# Mutations in a nanobody directed at a glutathione S-transferase domain

The target is the N-terminal domain of a glutathione S-transferase from Pseudomonadota.

Target sequence: MIKAVLLKIFREGVGGLMAFVSFLTSPRKIKRTPETQLLADKKVESMSLYQYFACPFCIKTRRAVHRLNIPMEYRDAQHRDSEHRNTLEQEGGQIKVPCLRIDHGDETTWLYESNDIIAYLNQQFDPSLEAALQQS

Starting nanobody, numbered sequentially rather than by an antibody scheme: EVQLVESGGGLVQPGGSLTLSCAASGFVFRIYSMAWYRQAPGKKRELVAGINLKDRTNYMDSVKGRFTISRDNAKNSVYLQMNSLRAEDTAVYYCAAKDIIGDEYGQWGQGTLVTVSS

The predicted pose of the binder on its target:
Amino acid sequence: MIKAVLLKIFREGVGGLMAFVSFLTSPRKIKRTPETQLLADKKVESMSLYQYFACPFCIKTRRAVHRLNIPMEYRDAQHRDSEHRNTLEQEGGQIKVPCLRIDHGDETTWLYESNDIIAYLNQQFDPSLEAALQQS
Amino acid sequence: EVQLVESGGGLVQPGGSLTLSCAASGFVFRIYSMAWYRQAPGKKRELVAGINLKDRTNYMDSVKGRFTISRDNAKNSVYLQMNSLRAEDTAVYYCAAKDIIGDEYGQWGQGTLVTVSS
Repeated sequence: MIKAVLLKIFREGVGGLMAFVSFLTSPRKIKRTPETQLLADKKVESMSLYQYFACPFCIKTRRAVHRLNIPMEYRDAQHRDSEHRNTLEQEGGQIKVPCLRIDHGDETTWLYESNDIIAYLNQQFDPSLEAALQQS
Repeated sequence: EVQLVESGGGLVQPGGSLTLSCAASGFVFRIYSMAWYRQAPGKKRELVAGINLKDRTNYMDSVKGRFTISRDNAKNSVYLQMNSLRAEDTAVYYCAAKDIIGDEYGQWGQGTLVTVSS
């Protein structure tokens, strides 16, 4: 199993260093045709990721989004005066990041836990997973 | 590696009861809608019961009051309790999953046979 994630054991107090290393080691973006990229871009319009910049779990999640090559809207929930922090607390139910907000019709779903967020986004946007499902 | 595995089918007399189970893996179960479909020989597959991520349920008219769908997010499972079974309930029953932004059920199990015979 070679899902070597370069996300290392976090050092206490060095979240900024980890964000810098994560930037330098960014995974390669998947490529789509212009038509399928337009569909992906449109689908992600219903989503936004509530996050803190230097949070290790948020860094891991942003790396997965980067690989998926989708224009995710990032919403900073770190600052106490942030409208996004208030929305996360009142509508999401808890101030915990990362959290993926998904708007669908008149409803909103709040998906917490970085691993669950990554798994869901891979299912929605990674064409190799769609091909594998069709063949099984 | 998405899997839906049904179990609990079998032979039962009219008026009897069965409980079907569906174990799910490979996706974020708690934010998917789940359903049971059935298909009798020579007939189209039809929706029997559905349950969304907020536990709201819907049923086809002929099974209302007799069948109950439920889910257990801790066990990644959905259930169909079938009571007062009739011969016309004989079919292969399929578990299906739909994510919250999809219009159609895209994940299906292999089915479990229910036979109601006097």

All structures and outcomes described here are computed predictions, untested by experiment.

## Tyr32→Phe

In the starting design, Tyr32 of CDR1 only grazes the target's Tyr120, Gln123 and Gln124. Tyr32→Phe likely disfavors complex formation, so tyrosine stays. The mutant cannot be placed reliably on the target. The lost hydroxyl may matter near the two glutamines, although such light contacts do not establish a cause.

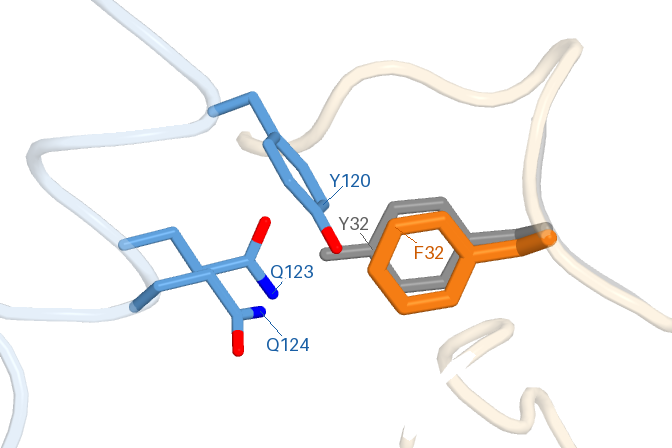
Tyr32→Phe, with the old side chain in gray, the new one in orange, and target residues Tyr120, Gln123 and Gln124 in blue. Throughout, dashed lines are the polar contacts of just the one model drawn; the text counts only contacts that most of the models share.

## Ile101→Leu

Ile101, in the binder's CDR3, rests against target Lys43. Here Ile101→Leu raises predicted binding, and the mutant becomes the working design. Leucine keeps the Lys43 contact and also reaches target Ile102. Since the two side chains are isomers, the benefit probably comes from shape, with the branch moved one carbon farther from the backbone.

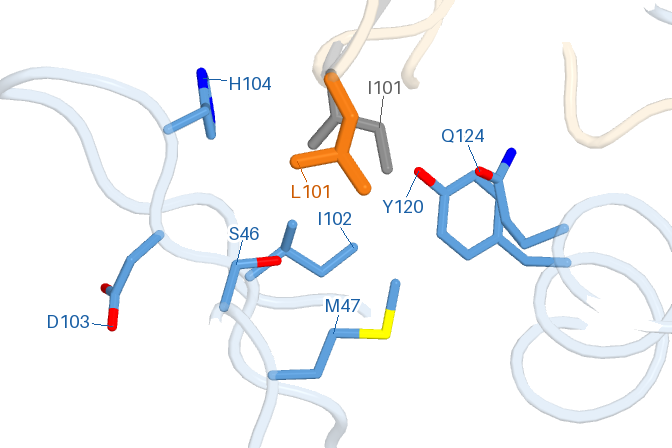
Ile101→Leu among target residues including Met47, Ile102 and His104.

## Val28→Ser

Val28 of CDR1 lies against target Asp116 and Tyr120. With serine in its place, the binder is predicted to fall far short of the working design, and the mutation is dropped. No dependable bound structure emerges. Serine is smaller and polar, and presumably cannot supply the nonpolar surface that valine presents to this target helix.

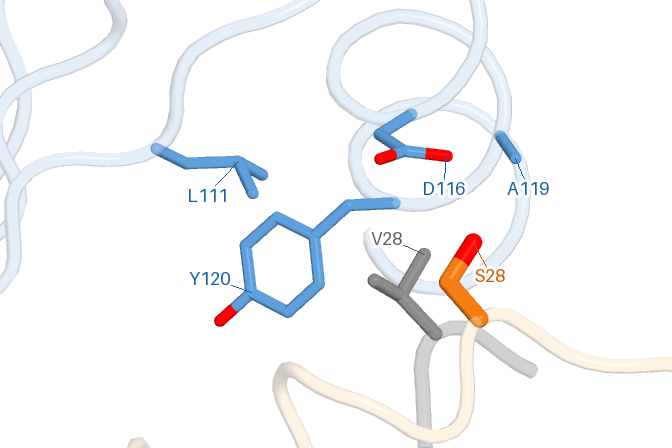
Val28→Ser beside target Leu111, Asp116, Ala119 and Tyr120.

## Ile100→Pro

Ile100 of CDR3 contacts Ile102, His104 and Thr109 on the target's strands. One would expect the Ile100→Pro mutant to bind more tightly than the working design, and it is carried forward. Proline touches target Thr109 and Tyr120, while target His104 gains hydrogen bonds with the binder's Leu101 backbone and the binder's Asp103. The ring restricts backbone rotation, which may hold CDR3 in a shape that lets these neighbors engage.

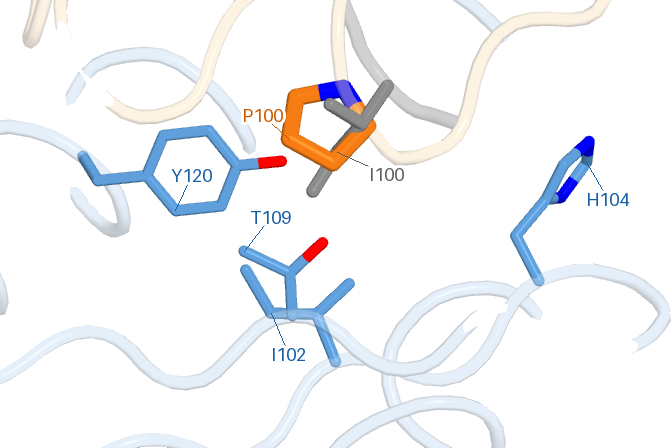
Ile100→Pro with target Ile102, His104, Thr109 and Tyr120.

## Arg30→Lys

Arg30 of CDR1 forms a salt bridge with target Asp116 and a hydrogen bond to the backbone of target Tyr112. Arg30→Lys produces modelled binding about equivalent to that of the working design, which keeps its arginine.

Lysine lies against Asp116 and preserves the salt bridge, but lacks the backbone bond. Elsewhere, binder Val28 picks up target Ala119, and binder Tyr32 loses target Tyr120. The positive charge common to both side chains seems to be the useful feature.

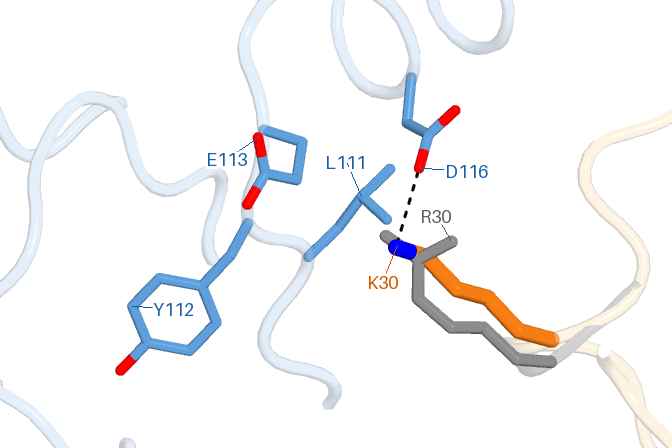
Arg30→Lys near target Leu111, Tyr112, Glu113 and Asp116.

## Pro100→Asp

The working design's Pro100 sits against target Thr109 and Tyr120. In the Pro100→Asp mutant, predicted recognition of the target is much poorer, so proline is retained. The mutant's position on the target is uncertain. Aspartate probably both releases the constraint on CDR3 and puts a charge where shedding water is costly.

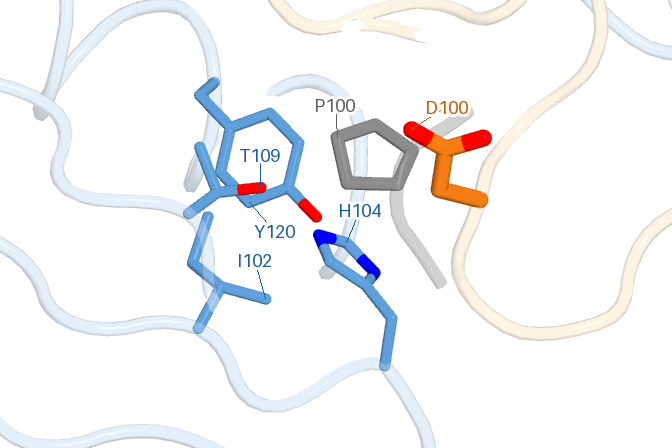
Pro100→Asp beside target Ile102, His104, Thr109 and Tyr120.

## Asp99→Ile

Asp99 of CDR3 hydrogen-bonds to target Tyr120 and Gln124, and also presses against that tyrosine. Asp99→Ile likely disfavors complex formation strongly and is not kept. The prediction gives no trustworthy arrangement of the two chains. An isoleucine side chain can make neither hydrogen bond, which suggests that these polar links help anchor the loop.

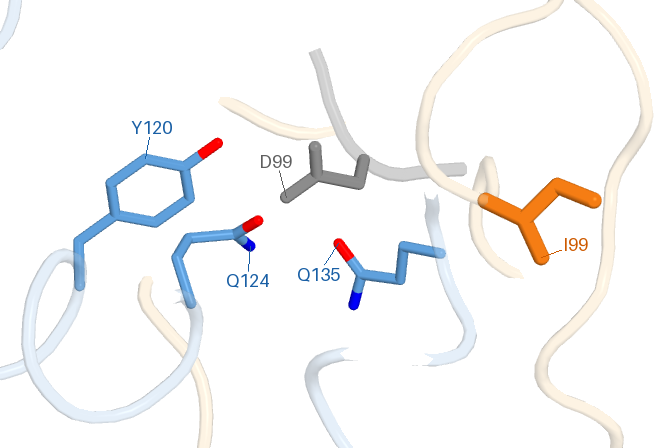
Asp99→Ile, laid onto the earlier design's pose, with target Tyr120, Gln124 and Gln135.

## Pro100→His

This mutation puts an imidazole where the binder's Pro100 meets target Thr109 and Tyr120. Here Pro100→His sharply lowers computed binding, leaving the working design unchanged. No new contacts can be assigned with confidence. Histidine, like aspartate, is polar and leaves the backbone freer. Because the unconstrained but nonpolar isoleucine supported a defined interface, polarity or poor fit probably contributes beyond any loss of rigidity.

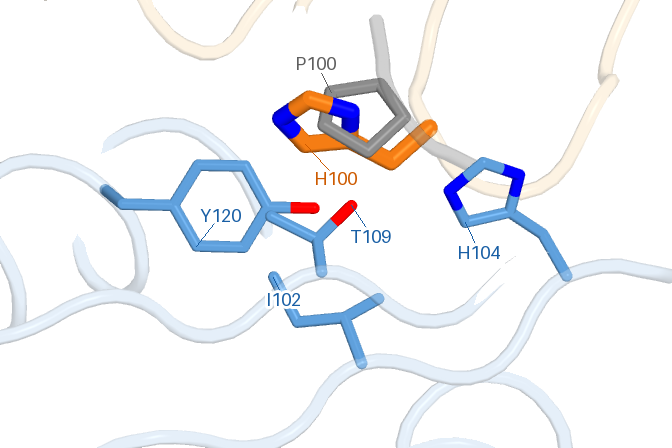
Pro100→His alongside target Ile102, His104, Thr109 and Tyr120.

## Val28→Ile

In the current working design, Val28 of CDR1 touches target Asp116. With Val28→Ile, the binder is predicted to perform much as before, and valine remains. Isoleucine makes the same contact, while binder Tyr32 and Pro100 both lose touch with target Tyr120. Taken with the serine result, this suggests that a branched nonpolar side chain suits the site, with no net return on an extra carbon.

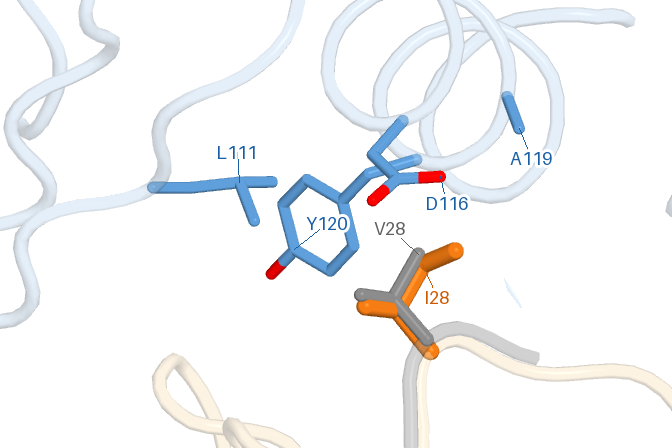
Val28→Ile with target Leu111, Asp116, Ala119 and Tyr120.

## Tyr32→Ile

Tyr32 of CDR1 now leans on target Tyr120. One would expect the Tyr32→Ile mutant to bind far more weakly than the working design, and it is set aside. Its bound geometry is unresolved. Isoleucine lacks both the flat ring and the hydroxyl, and since phenylalanine also fared worse in the starting design, the whole phenol group appears to matter.

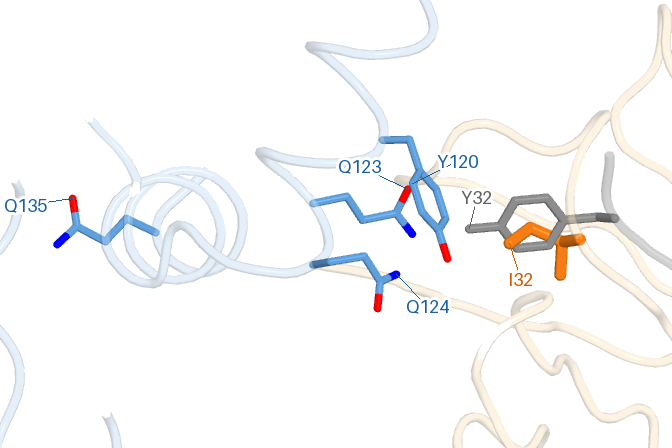
Tyr32→Ile near target Tyr120, Gln123, Gln124 and Gln135.

## Gly26→Leu

Gly26 of CDR1 hydrogen-bonds through its backbone to target Gln123. Compared with the working design, Gly26→Leu produces much looser predicted binding, so glycine stays.

Leucine finds no consistent partner on the target, and the backbone bond disappears. Binder Phe27 and Val28 gain contacts with target Ala119 and Leu111, respectively, while binder Tyr32 loses target Tyr120. Glycine may permit a backbone conformation that leucine cannot easily adopt, in which case the mutation would shift the loop.

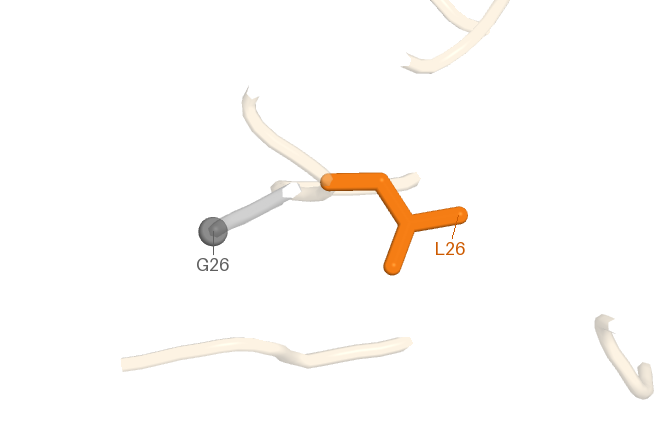
Gly26→Leu, with no target residue close enough to be drawn.

## Val28→Asp

This mutation introduces a carboxylate where the binder's Val28 meets target Asp116. In the Val28→Asp mutant, modelled recognition is far poorer than in the working design, and the change is discarded. No reliable complex is obtained. Repulsion from Asp116 is plausible, but uncharged serine also did badly, so the loss of nonpolar surface may be reason enough.

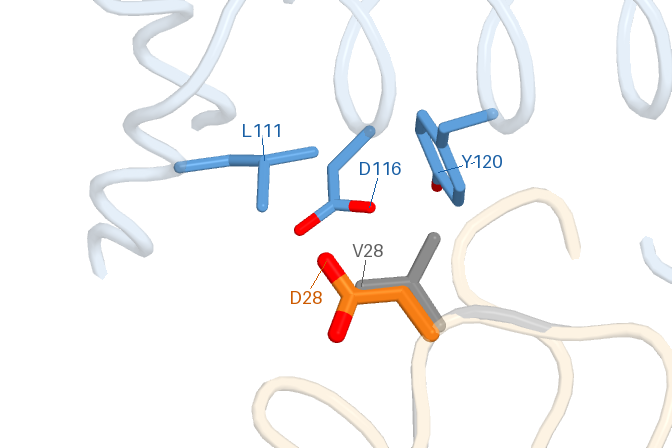
Val28→Asp, superimposed on the earlier design's pose, with target Leu111, Asp116 and Tyr120.

## Ile31→Tyr

Ile31 of CDR1 nestles against target Thr109, Leu111 and Tyr120, spanning a strand and a helix. Ile31→Tyr is likely to hinder complex formation severely, and isoleucine is retained. The mutant has no well-defined placement. A long, rigid phenol is probably too large for the space that isoleucine fills.

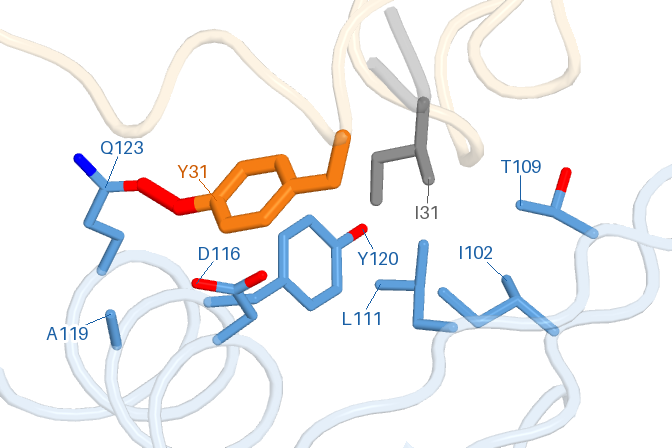
Ile31→Tyr among target residues including Thr109, Leu111 and Tyr120.

## Phe27→Tyr

Phe27 of CDR1 makes only glancing contact with target Gln123. Here Phe27→Tyr greatly lowers predicted binding and is not adopted. The complex cannot be modelled with confidence, and so slight a contact does not explain the loss. One possibility is that the added hydroxyl disturbs how CDR1 folds against the nanobody itself.

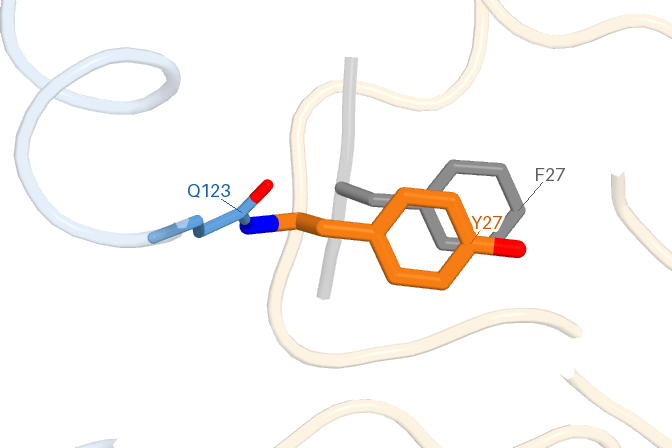
Phe27→Tyr beside target Gln123.

## Leu53→Asn

Leu53 of CDR2 rests on target Thr109. With Leu53→Asn, the binder is predicted to outperform the working design, and the mutation is kept. Asparagine hydrogen-bonds to Thr109. Next to it, binder Lys54 gains a salt bridge with target Glu107 and a hydrogen bond to the backbone of target Thr108, while binder Gln107 gains one to the backbone of target Leu133. A small amide probably suits this polar stretch of strand better than leucine does, and may let CDR2 settle closer.

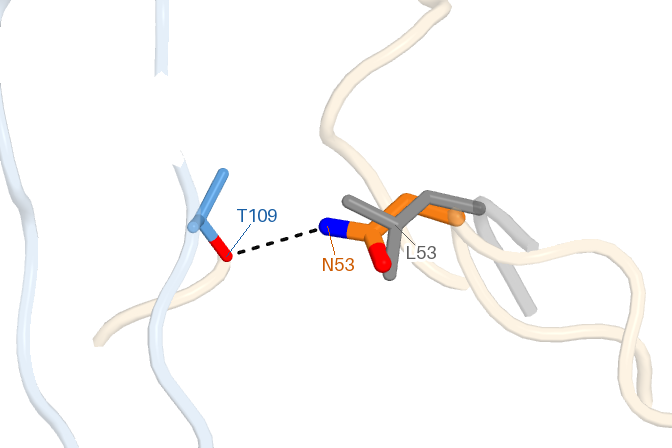
Leu53→Asn beside target Thr109.

## Leu53→Asn/Ile100→Pro/Ile101→Leu

The best design overall combines these three mutations. It is predicted to bind far better than the starting nanobody, and its interface is modelled with confidence.

Final sequence: EVQLVESGGGLVQPGGSLTLSCAASGFVFRIYSMAWYRQAPGKKRELVAGINNKDRTNYMDSVKGRFTISRDNAKNSVYLQMNSLRAEDTAVYYCAAKDPLGDEYGQWGQGTLVTVSS

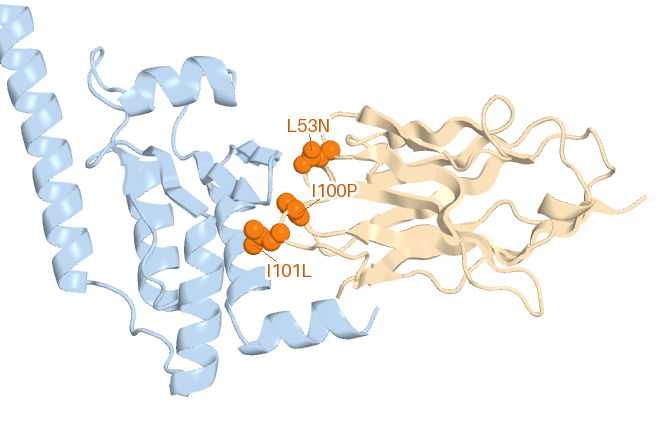
The final complex, with the target in pale blue, the binder in pale orange, and the side chains that differ from the start as orange spheres.

## What the predictions favor against this target

The modelled interface centers on target Tyr120, which is met by the binder's Ile31, Tyr32, Asp99 and Pro100. In CDR1, the predictions favor glycine at 26, phenylalanine at 27, valine or isoleucine at 28, isoleucine at 31 and tyrosine at 32. Either arginine or lysine at 30 serves to pair with target Asp116.

In CDR3, they favor aspartate at 99 for its hydrogen bonds to target Tyr120 and Gln124, proline at 100, and leucine at 101, which in the final design lies against target Lys43, Met47 and Ile102. In CDR2 the preference is polar, with asparagine at 53 bonding to target Thr109, and Lys54 and Arg56 pairing with target Glu107. Those two basic residues were not varied, so their importance is inferred from contacts alone.

The changes to avoid, on these predictions, are polar or acidic side chains at binder positions 28 and 100, added bulk at 26 and 31, a hydrophobic replacement at 99, and loss of the ring at 32. Even a single hydroxyl, added at 27 or removed at 32, lowers predicted binding, so light contact with the target does not mean that a position is free to change.